Researcher: How does a nanobody cover an oily patch on a pair of helices while accommodating the charges along its rim? The target is a DUF5752 family protein from the Asgard group.

Target sequence: MNITTLKILSKIAKDKRNLKFSFISPKTKEILCTAATLEDLYKCILNLDPEIIKNHVTLDEESPEETRDLAFWVQYILADSDLSMKIYTVAKRFKDDAEKLKLELINLLFTRLLNISEISSIPE

Starting nanobody: EVQLVESGGGLVQPGRSLTLSCAASGFTISGNLLGWYRQAPGKQRELVAAIFDEASVTADSVKGRFTISRDNAKNSIYLQMNSLRPEDTALYYCAAVDSAVRKGYWGQGTQVTVSS

Folding the sequences together gives this model.
């Protein structure tokens, strides 16, 4: 675990009440949907405008504090590095197609919830 | 015991329609995440459509041709498949996530073969 990762986890740990992921309007900062679990996340994404979803999957890692980044939350809060990598890959691949991004994220999340891949399992 | 039982598959000619059904027992589909997946020979299983409450998505490859729906009274999930093409040939699976017990379930699958 590198020093950058430890600093990020320390910031998250200090804000214990905000271990949830929130989709917000980029303009008004209104909270549109909040997820505490992978299932909540899936329900949020299914009901949200694809452009809102696209705004929460950043490809720019220069400013971690600005990002309500989905892949980051999945990796460090849900501790699911495999799913996080797949989310990042999908976001990079479909950066110009918010509708397809939404579809592929739904596929990843539904598949994960169905417990199809044991490769991404972390020992309890 | 939870069961998902698919039916309605078969051999059809291109351009025809089929309706797949999935009867659920052992849990209530209302308020749960429901979907259809398919797997063609030699390919990975892929999402065809998913539904939760009033919201649904469909895969680009079947957009405008396939429609997912549900009937809470019959505890059943449906996939209407119109304008079928040879590339739709696959084993189709019903899938559900039961939020109450936080478990996912798959059906056994129903074969759809589209051939001239």
């Amino acid at each position: 675990m590198n020093i950058t990762t430890l600093k990020i986890l320390s910031k998250i740990a200090k804000d214990k009440r905000n271990l949830k992921f929130s989709f917000i309007s980029p303009k008004t900062k209104e909270i549109l949907c909040t997820a505490a679990t992978l299932e909540d996340l899936y329900k949020c994404i299914l009901n949200l405008d694809p452009e809102i979803i696209k705004n929460h999957v950043t490809l720019d890692e220069e400013s971690p504090e600005e990002t309500r980044d989905l892949a980051f939350w999945v990796q460090y809060i849900l501790a699911d590095s495999d799913l996080s990598m797949k989310i990042y890959t999908v976001a990079k691949r479909f950066k110009d197609d918010a509708e397809k991004l939404k579809l592929e994220l739904i596929n990843l999340l539904f598949t994960r919830l169905l417990n199809i891949s044991e490769i991404s399992s972390i020992p309890e | 015991e939870v069961q998902l039982v698919e039916s309605g598959g078969g051999l059809v000619q291109p351009g025809r329609s089929l309706t797949l059904s999935c009867a659920a027992s052992g849990f209530t589909i209302s308020g749960n995440l429901l979907g259809w997946y398919r797997q063609a020979p030699g390919k990975q299983r892929e999402l065809v459509a998913a539904i939760f409450d009033e919201a649904s998505v469909t895969a680009d490859s079947v957009k405008g041709r396939f429609t997912i729906s549900r009937d809470n009274a019959k505890n059943s999930i449906y996939l209407q498949m119109n304008s079928l093409r040879p590339e739709d040939t696959a084993l189709y699976y019903c899938a559900a996530v039961d939020s109450a017990v936080r478990k996912g379930y798959w059906g056994q699958g129903t074969q759809v073969t589209v051939s001239s």

Modeller: Every structure and binding change here is computed rather than measured. Numbering runs sequentially along each chain, without an antibody scheme. The binder's L33, Y37, L47, A50, A95 and V97 surround target F110, while its CDR2 loop lies against target K43 and L46.

Researcher: The first step changes the binder's S to L at position 56, A to F at 95 and Y to I at 105. A95 rests against target F110 and L114; S56 and Y105 graze target L46 and L114, respectively. What happens?

Modeller: Predicted affinity falls. No reliable binding arrangement emerges, and this step cannot separate the replacements' effects.

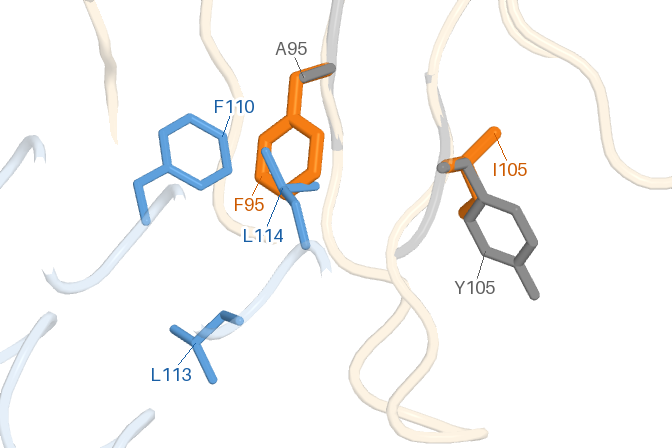
A to F at 95 and Y to I at 105 are overlaid on the earlier pose near target F110, L113 and L114, with old side chains gray, new ones orange and target residues blue. Each close-up shows one of several predicted models, with close polar atoms joined by dashes; the text goes by what most predictions agree on, which may be fewer bonds.

Researcher: And A to F at position 95 alone?

Modeller: That is also a predicted loss, with an uncertain pose. The space beside target F110 and L114 probably suits a methyl group better than a ring.

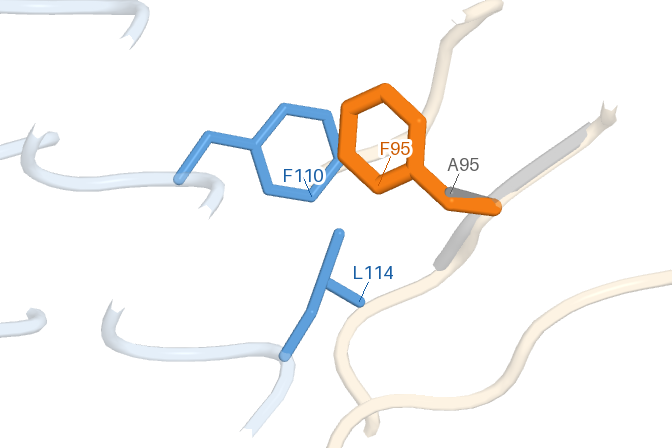
A to F at 95 is overlaid on the earlier pose beside target F110 and L114.

Researcher: What about A to E at that same position?

Modeller: It underperforms in silico, again without a dependable pose. Glutamate adds both bulk and charge, which may be costly among oily side chains.

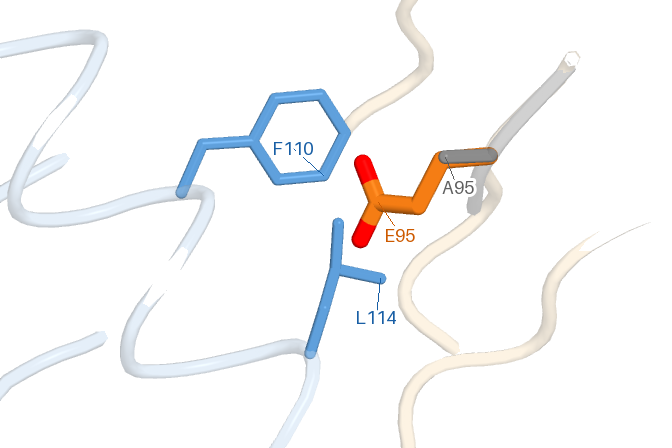
A to E at 95 is overlaid on the earlier pose beside target F110 and L114.

Researcher: Next come F to E at position 52, A to Q at 55 and S to F at 99. F52 contacts target K43 and L46, A55 meets that same leucine, and S99 hydrogen-bonds to target E39.

Modeller: Together they are predicted to destabilize the complex. The new contacts are uncertain, though phenylalanine cannot supply serine's side-chain hydrogen bond, which may contribute.

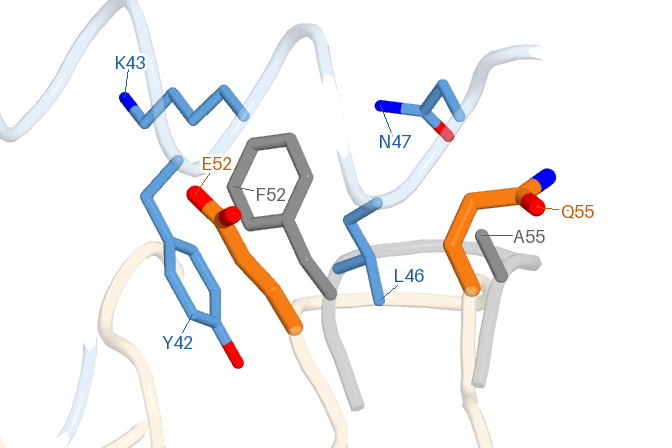
F to E at 52 and A to Q at 55 appear with target Y42, K43, L46 and N47.

Researcher: What of G to F at position 35 with V to M at 97? G35 skims target F110, and V97 nestles against target F110, L113 and L114.

Modeller: The pair gives a predicted loss and cannot be placed reliably. Both side chains grow, so crowding is plausible.

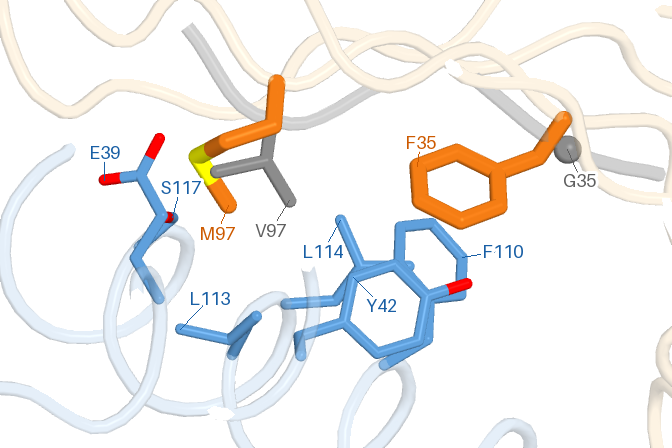
G to F at 35 and V to M at 97 appear with target residues including F110, L113 and L114.

Researcher: In CDR3, take G to R at position 104 and Y to N at 105. Both originals brush target L114, and G104 also brushes target L113.

Modeller: Predicted affinity drops. The pose is unresolved, and such faint original contacts do not explain why.

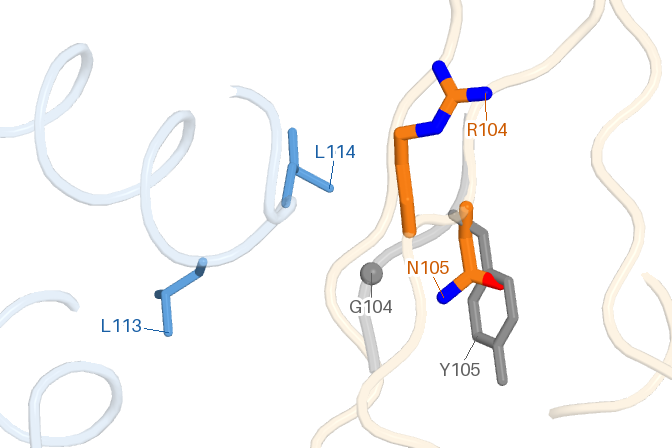
G to R at 104 and Y to N at 105 are overlaid on the earlier pose near target L113 and L114.

Researcher: And G to L at position 35, beside target F110, with F to G at 52, against target K43 and L46?

Modeller: This underperforms the start in silico, leaving no trustworthy pose. Added bulk at 35 or the missing side chain at 52 could be responsible.

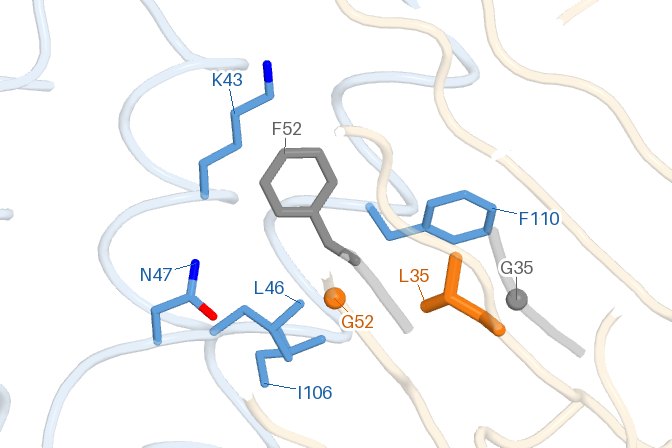
G to L at 35 and F to G at 52 appear with target residues including K43, L46 and F110.

Researcher: Still from the start, what does F to Q at position 52 do, at that contact with target K43 and L46?

Modeller: It brings a large predicted gain and becomes the best design so far. Q52 keeps the contact with target K43 but gives up L46. A neutral, polar amide may suit this charged rim better than an aromatic ring.

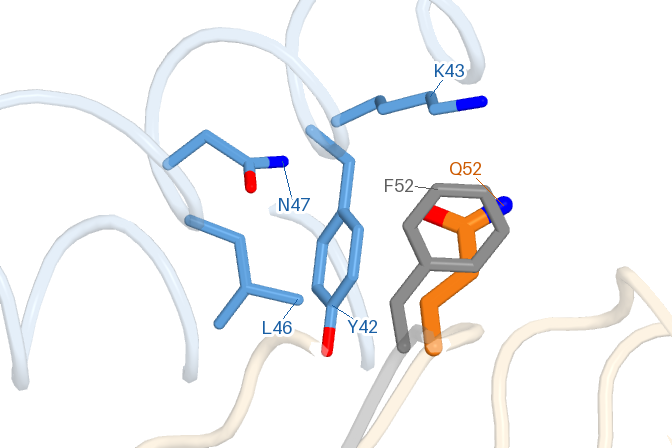
F to Q at 52 appears with target Y42, K43, L46 and N47.

Researcher: The next step combines V to I at position 57, R to K at 102 and K to Q at 103. V57 contacts target L46, L103 and I106. Binder R102 grazes target E39 and I116, and binder K103 grazes target I116 and S117.

Modeller: Predicted affinity rises, and all three carry forward. I57 keeps valine's contacts and also reaches target K102, while Q103 settles against target S117. The binder's own K102 only brushes target E39 and S117. Fuller packing may help, but no replacement is isolated.

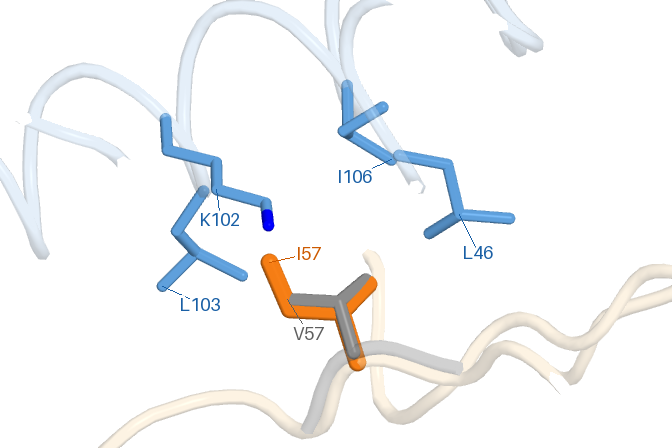
V to I at 57 appears with target L46, K102, L103 and I106.

Researcher: What about A to G at position 50, whose methyl group meets target F110?

Modeller: The predicted loss is large. G50 makes no lasting contact, and binder L33 also loses touch with target F110. That methyl group seems to support the surrounding packing.

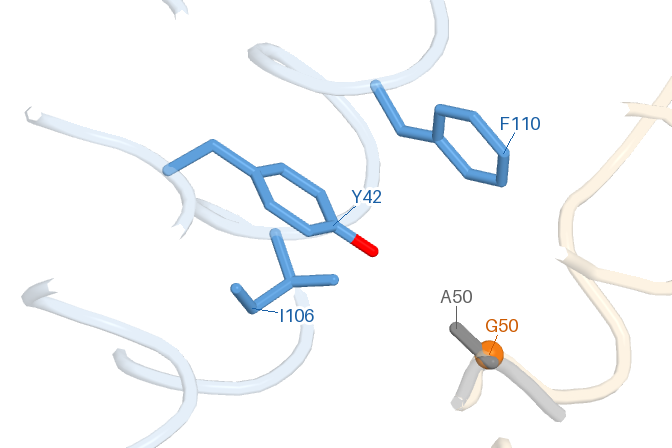
A to G at 50 appears with target Y42, I106 and F110.

Researcher: Consider S to T at position 56, T to Y at 58 and Q to R at 103. S56 and T58 lightly touch target L46 and L103, respectively, and binder Q103 rests on target S117.

Modeller: Predicted affinity is essentially unchanged, so none is kept. R103 forms a salt bridge with target E118, while T56 and Y58 remain marginal. Competition from water may limit that bridge's value.

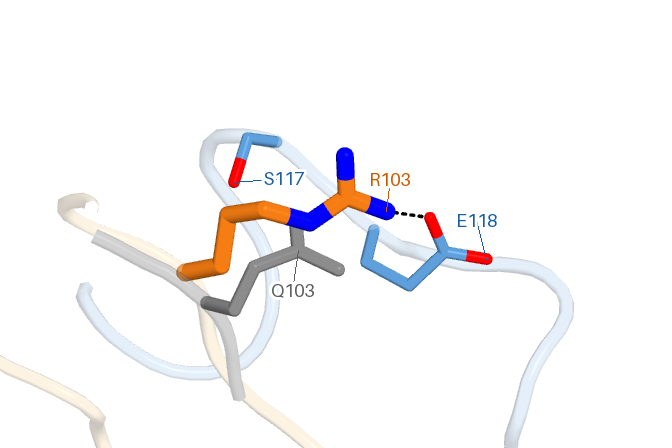
Q to R at 103 appears with target S117 and E118.

Researcher: And Y to A at position 105, which only skims target L114?

Modeller: It is predicted to destabilize the complex. Alanine skims the same residue, so the contacts offer no explanation. Tyrosine might support the binder's own loop.

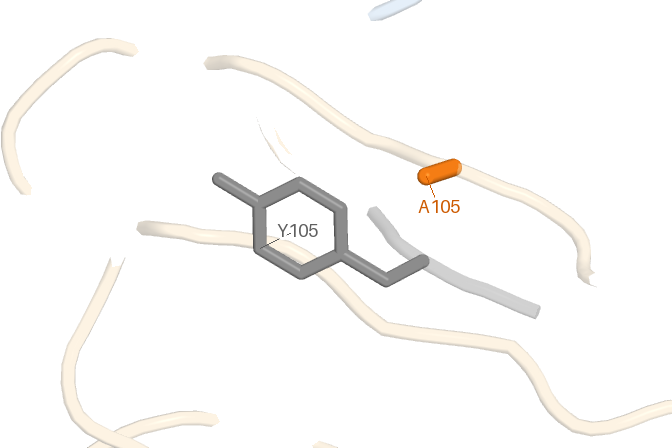
Y to A at 105 is shown with no target residue close enough to draw.

Researcher: What about L to P at position 33 with T to Y at 58? L33, in CDR1, lies against target Y42 and F110; T58 grazes target L103.

Modeller: The pair outperforms in silico and becomes the best design so far. P33 retains leucine's partners, and Y58 stays peripheral. Elsewhere, binder L47 picks up contact with target F110, and Q52 with target Y42. Proline may restrain the loop favorably, though the credit belongs to the pair.

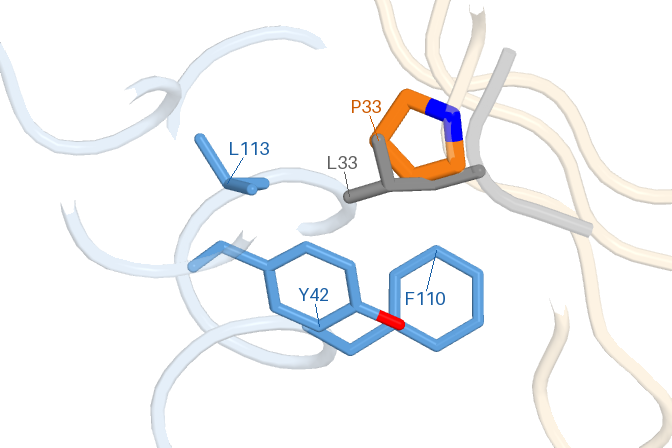
L to P at 33 appears with target Y42, F110 and L113.

Researcher: Next are L to V at position 34, Y to V at 58 and V to Y at 97. L34 and Y58 brush target F110 and L103, respectively; V97 contacts target F110, L113 and L114.

Modeller: Predicted affinity holds level, and these are set aside. Y97 hydrogen-bonds to target E39 and keeps L113, but leaves F110 and L114. Both valines remain peripheral. Binder Y37 gains a hydrogen bond to the backbone of target T111, L47 shifts from target F110 to I106, and Q52 loses target Y42. Gains and losses may cancel.

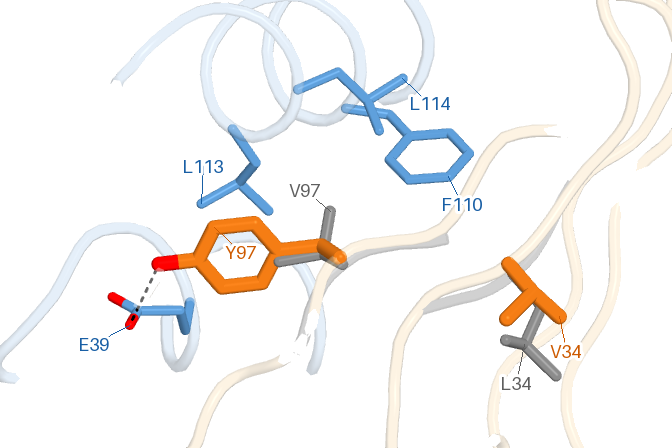
V to Y at 97 and L to V at 34 appear with target E39, F110, L113 and L114.

Researcher: What happens with D to P at position 53, where aspartate forms a salt bridge with target K43?

Modeller: Predicted affinity falls. Proline has no persistent target contact, so the lost charge pairing probably matters, perhaps along with altered loop geometry.

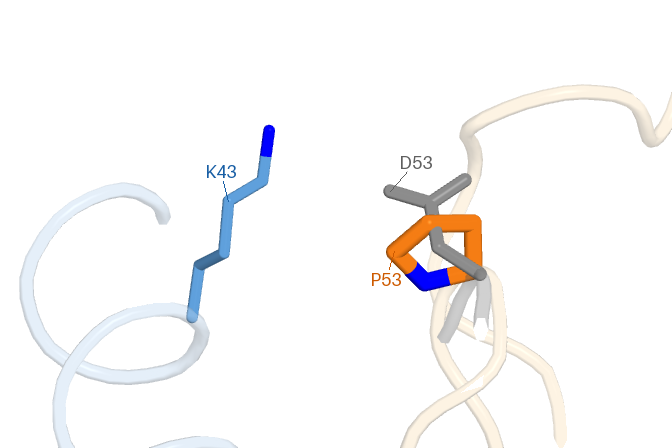
D to P at 53 appears with target K43.

Researcher: And P to W at position 33 with L to M at 34? P33 meets target Y42 and F110, and L34 just reaches the latter.

Modeller: A large predicted loss follows, with no dependable pose. Tryptophan may be too bulky where leucine and proline both fit, although methionine could contribute.

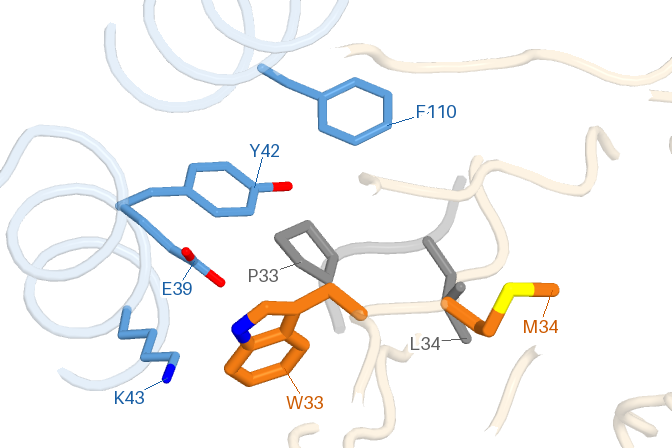
P to W at 33 and L to M at 34 appear with target E39, Y42, K43 and F110.

Researcher: What about L to I at position 34, at that faint contact with target F110?

Modeller: It performs about equally in silico and is not kept. I34 remains marginal. Binder Q103 gains a hydrogen bond to target S117, while L47 loses target F110 and Q52 loses target Y42, possibly an even trade.

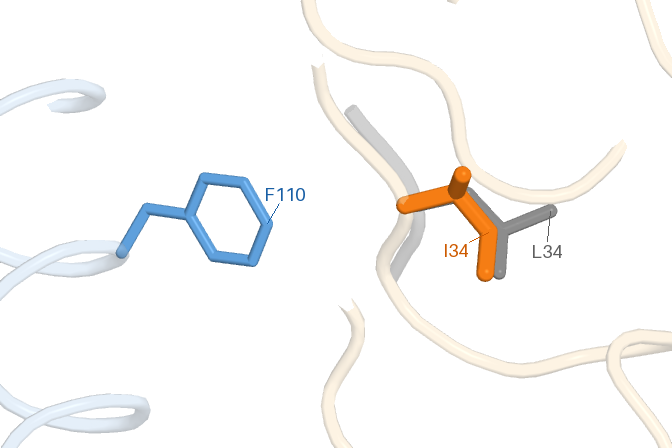
L to I at 34 appears with target F110.

Researcher: Which design is best overall?

Modeller: The one carrying P33, Q52, I57, Y58, K102 and Q103. It shows a large predicted gain over the start, with a confidently modelled interface in which binder K102 forms a salt bridge with target E39.

Its sequence: EVQLVESGGGLVQPGRSLTLSCAASGFTISGNPLGWYRQAPGKQRELVAAIQDEASIYADSVKGRFTISRDNAKNSIYLQMNSLRPEDTALYYCAAVDSAVKQGYWGQGTQVTVSS

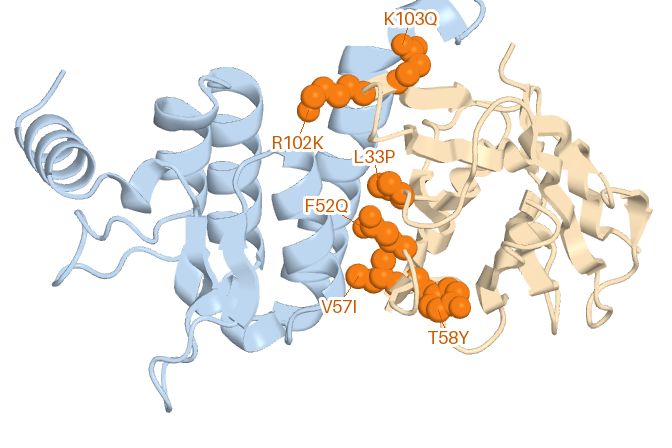
The final complex shows the target in pale blue and the binder in pale orange, with side chains that differ from the start as orange spheres.

Researcher: What does this target want from a binder?

Modeller: The predictions favor a close, largely nonpolar fit around target F110 and L114, supplied by binder P33, A50, A95 and V97 and framework residues Y37, L47 and W106. Y37 also hydrogen-bonds to target T111, while A55 and the branched I57 cover target L46. At the rim, they favor polar partners: neutral Q52 and acidic D53 beside target K43, and a basic side chain at binder position 102 facing target E39.

They disfavor a ring or an acid at binder position 95, trimming A50 or Y105, and proline at 53. Bulk at 35 and tryptophan at 33 also look best avoided, though that evidence comes only from combined replacements.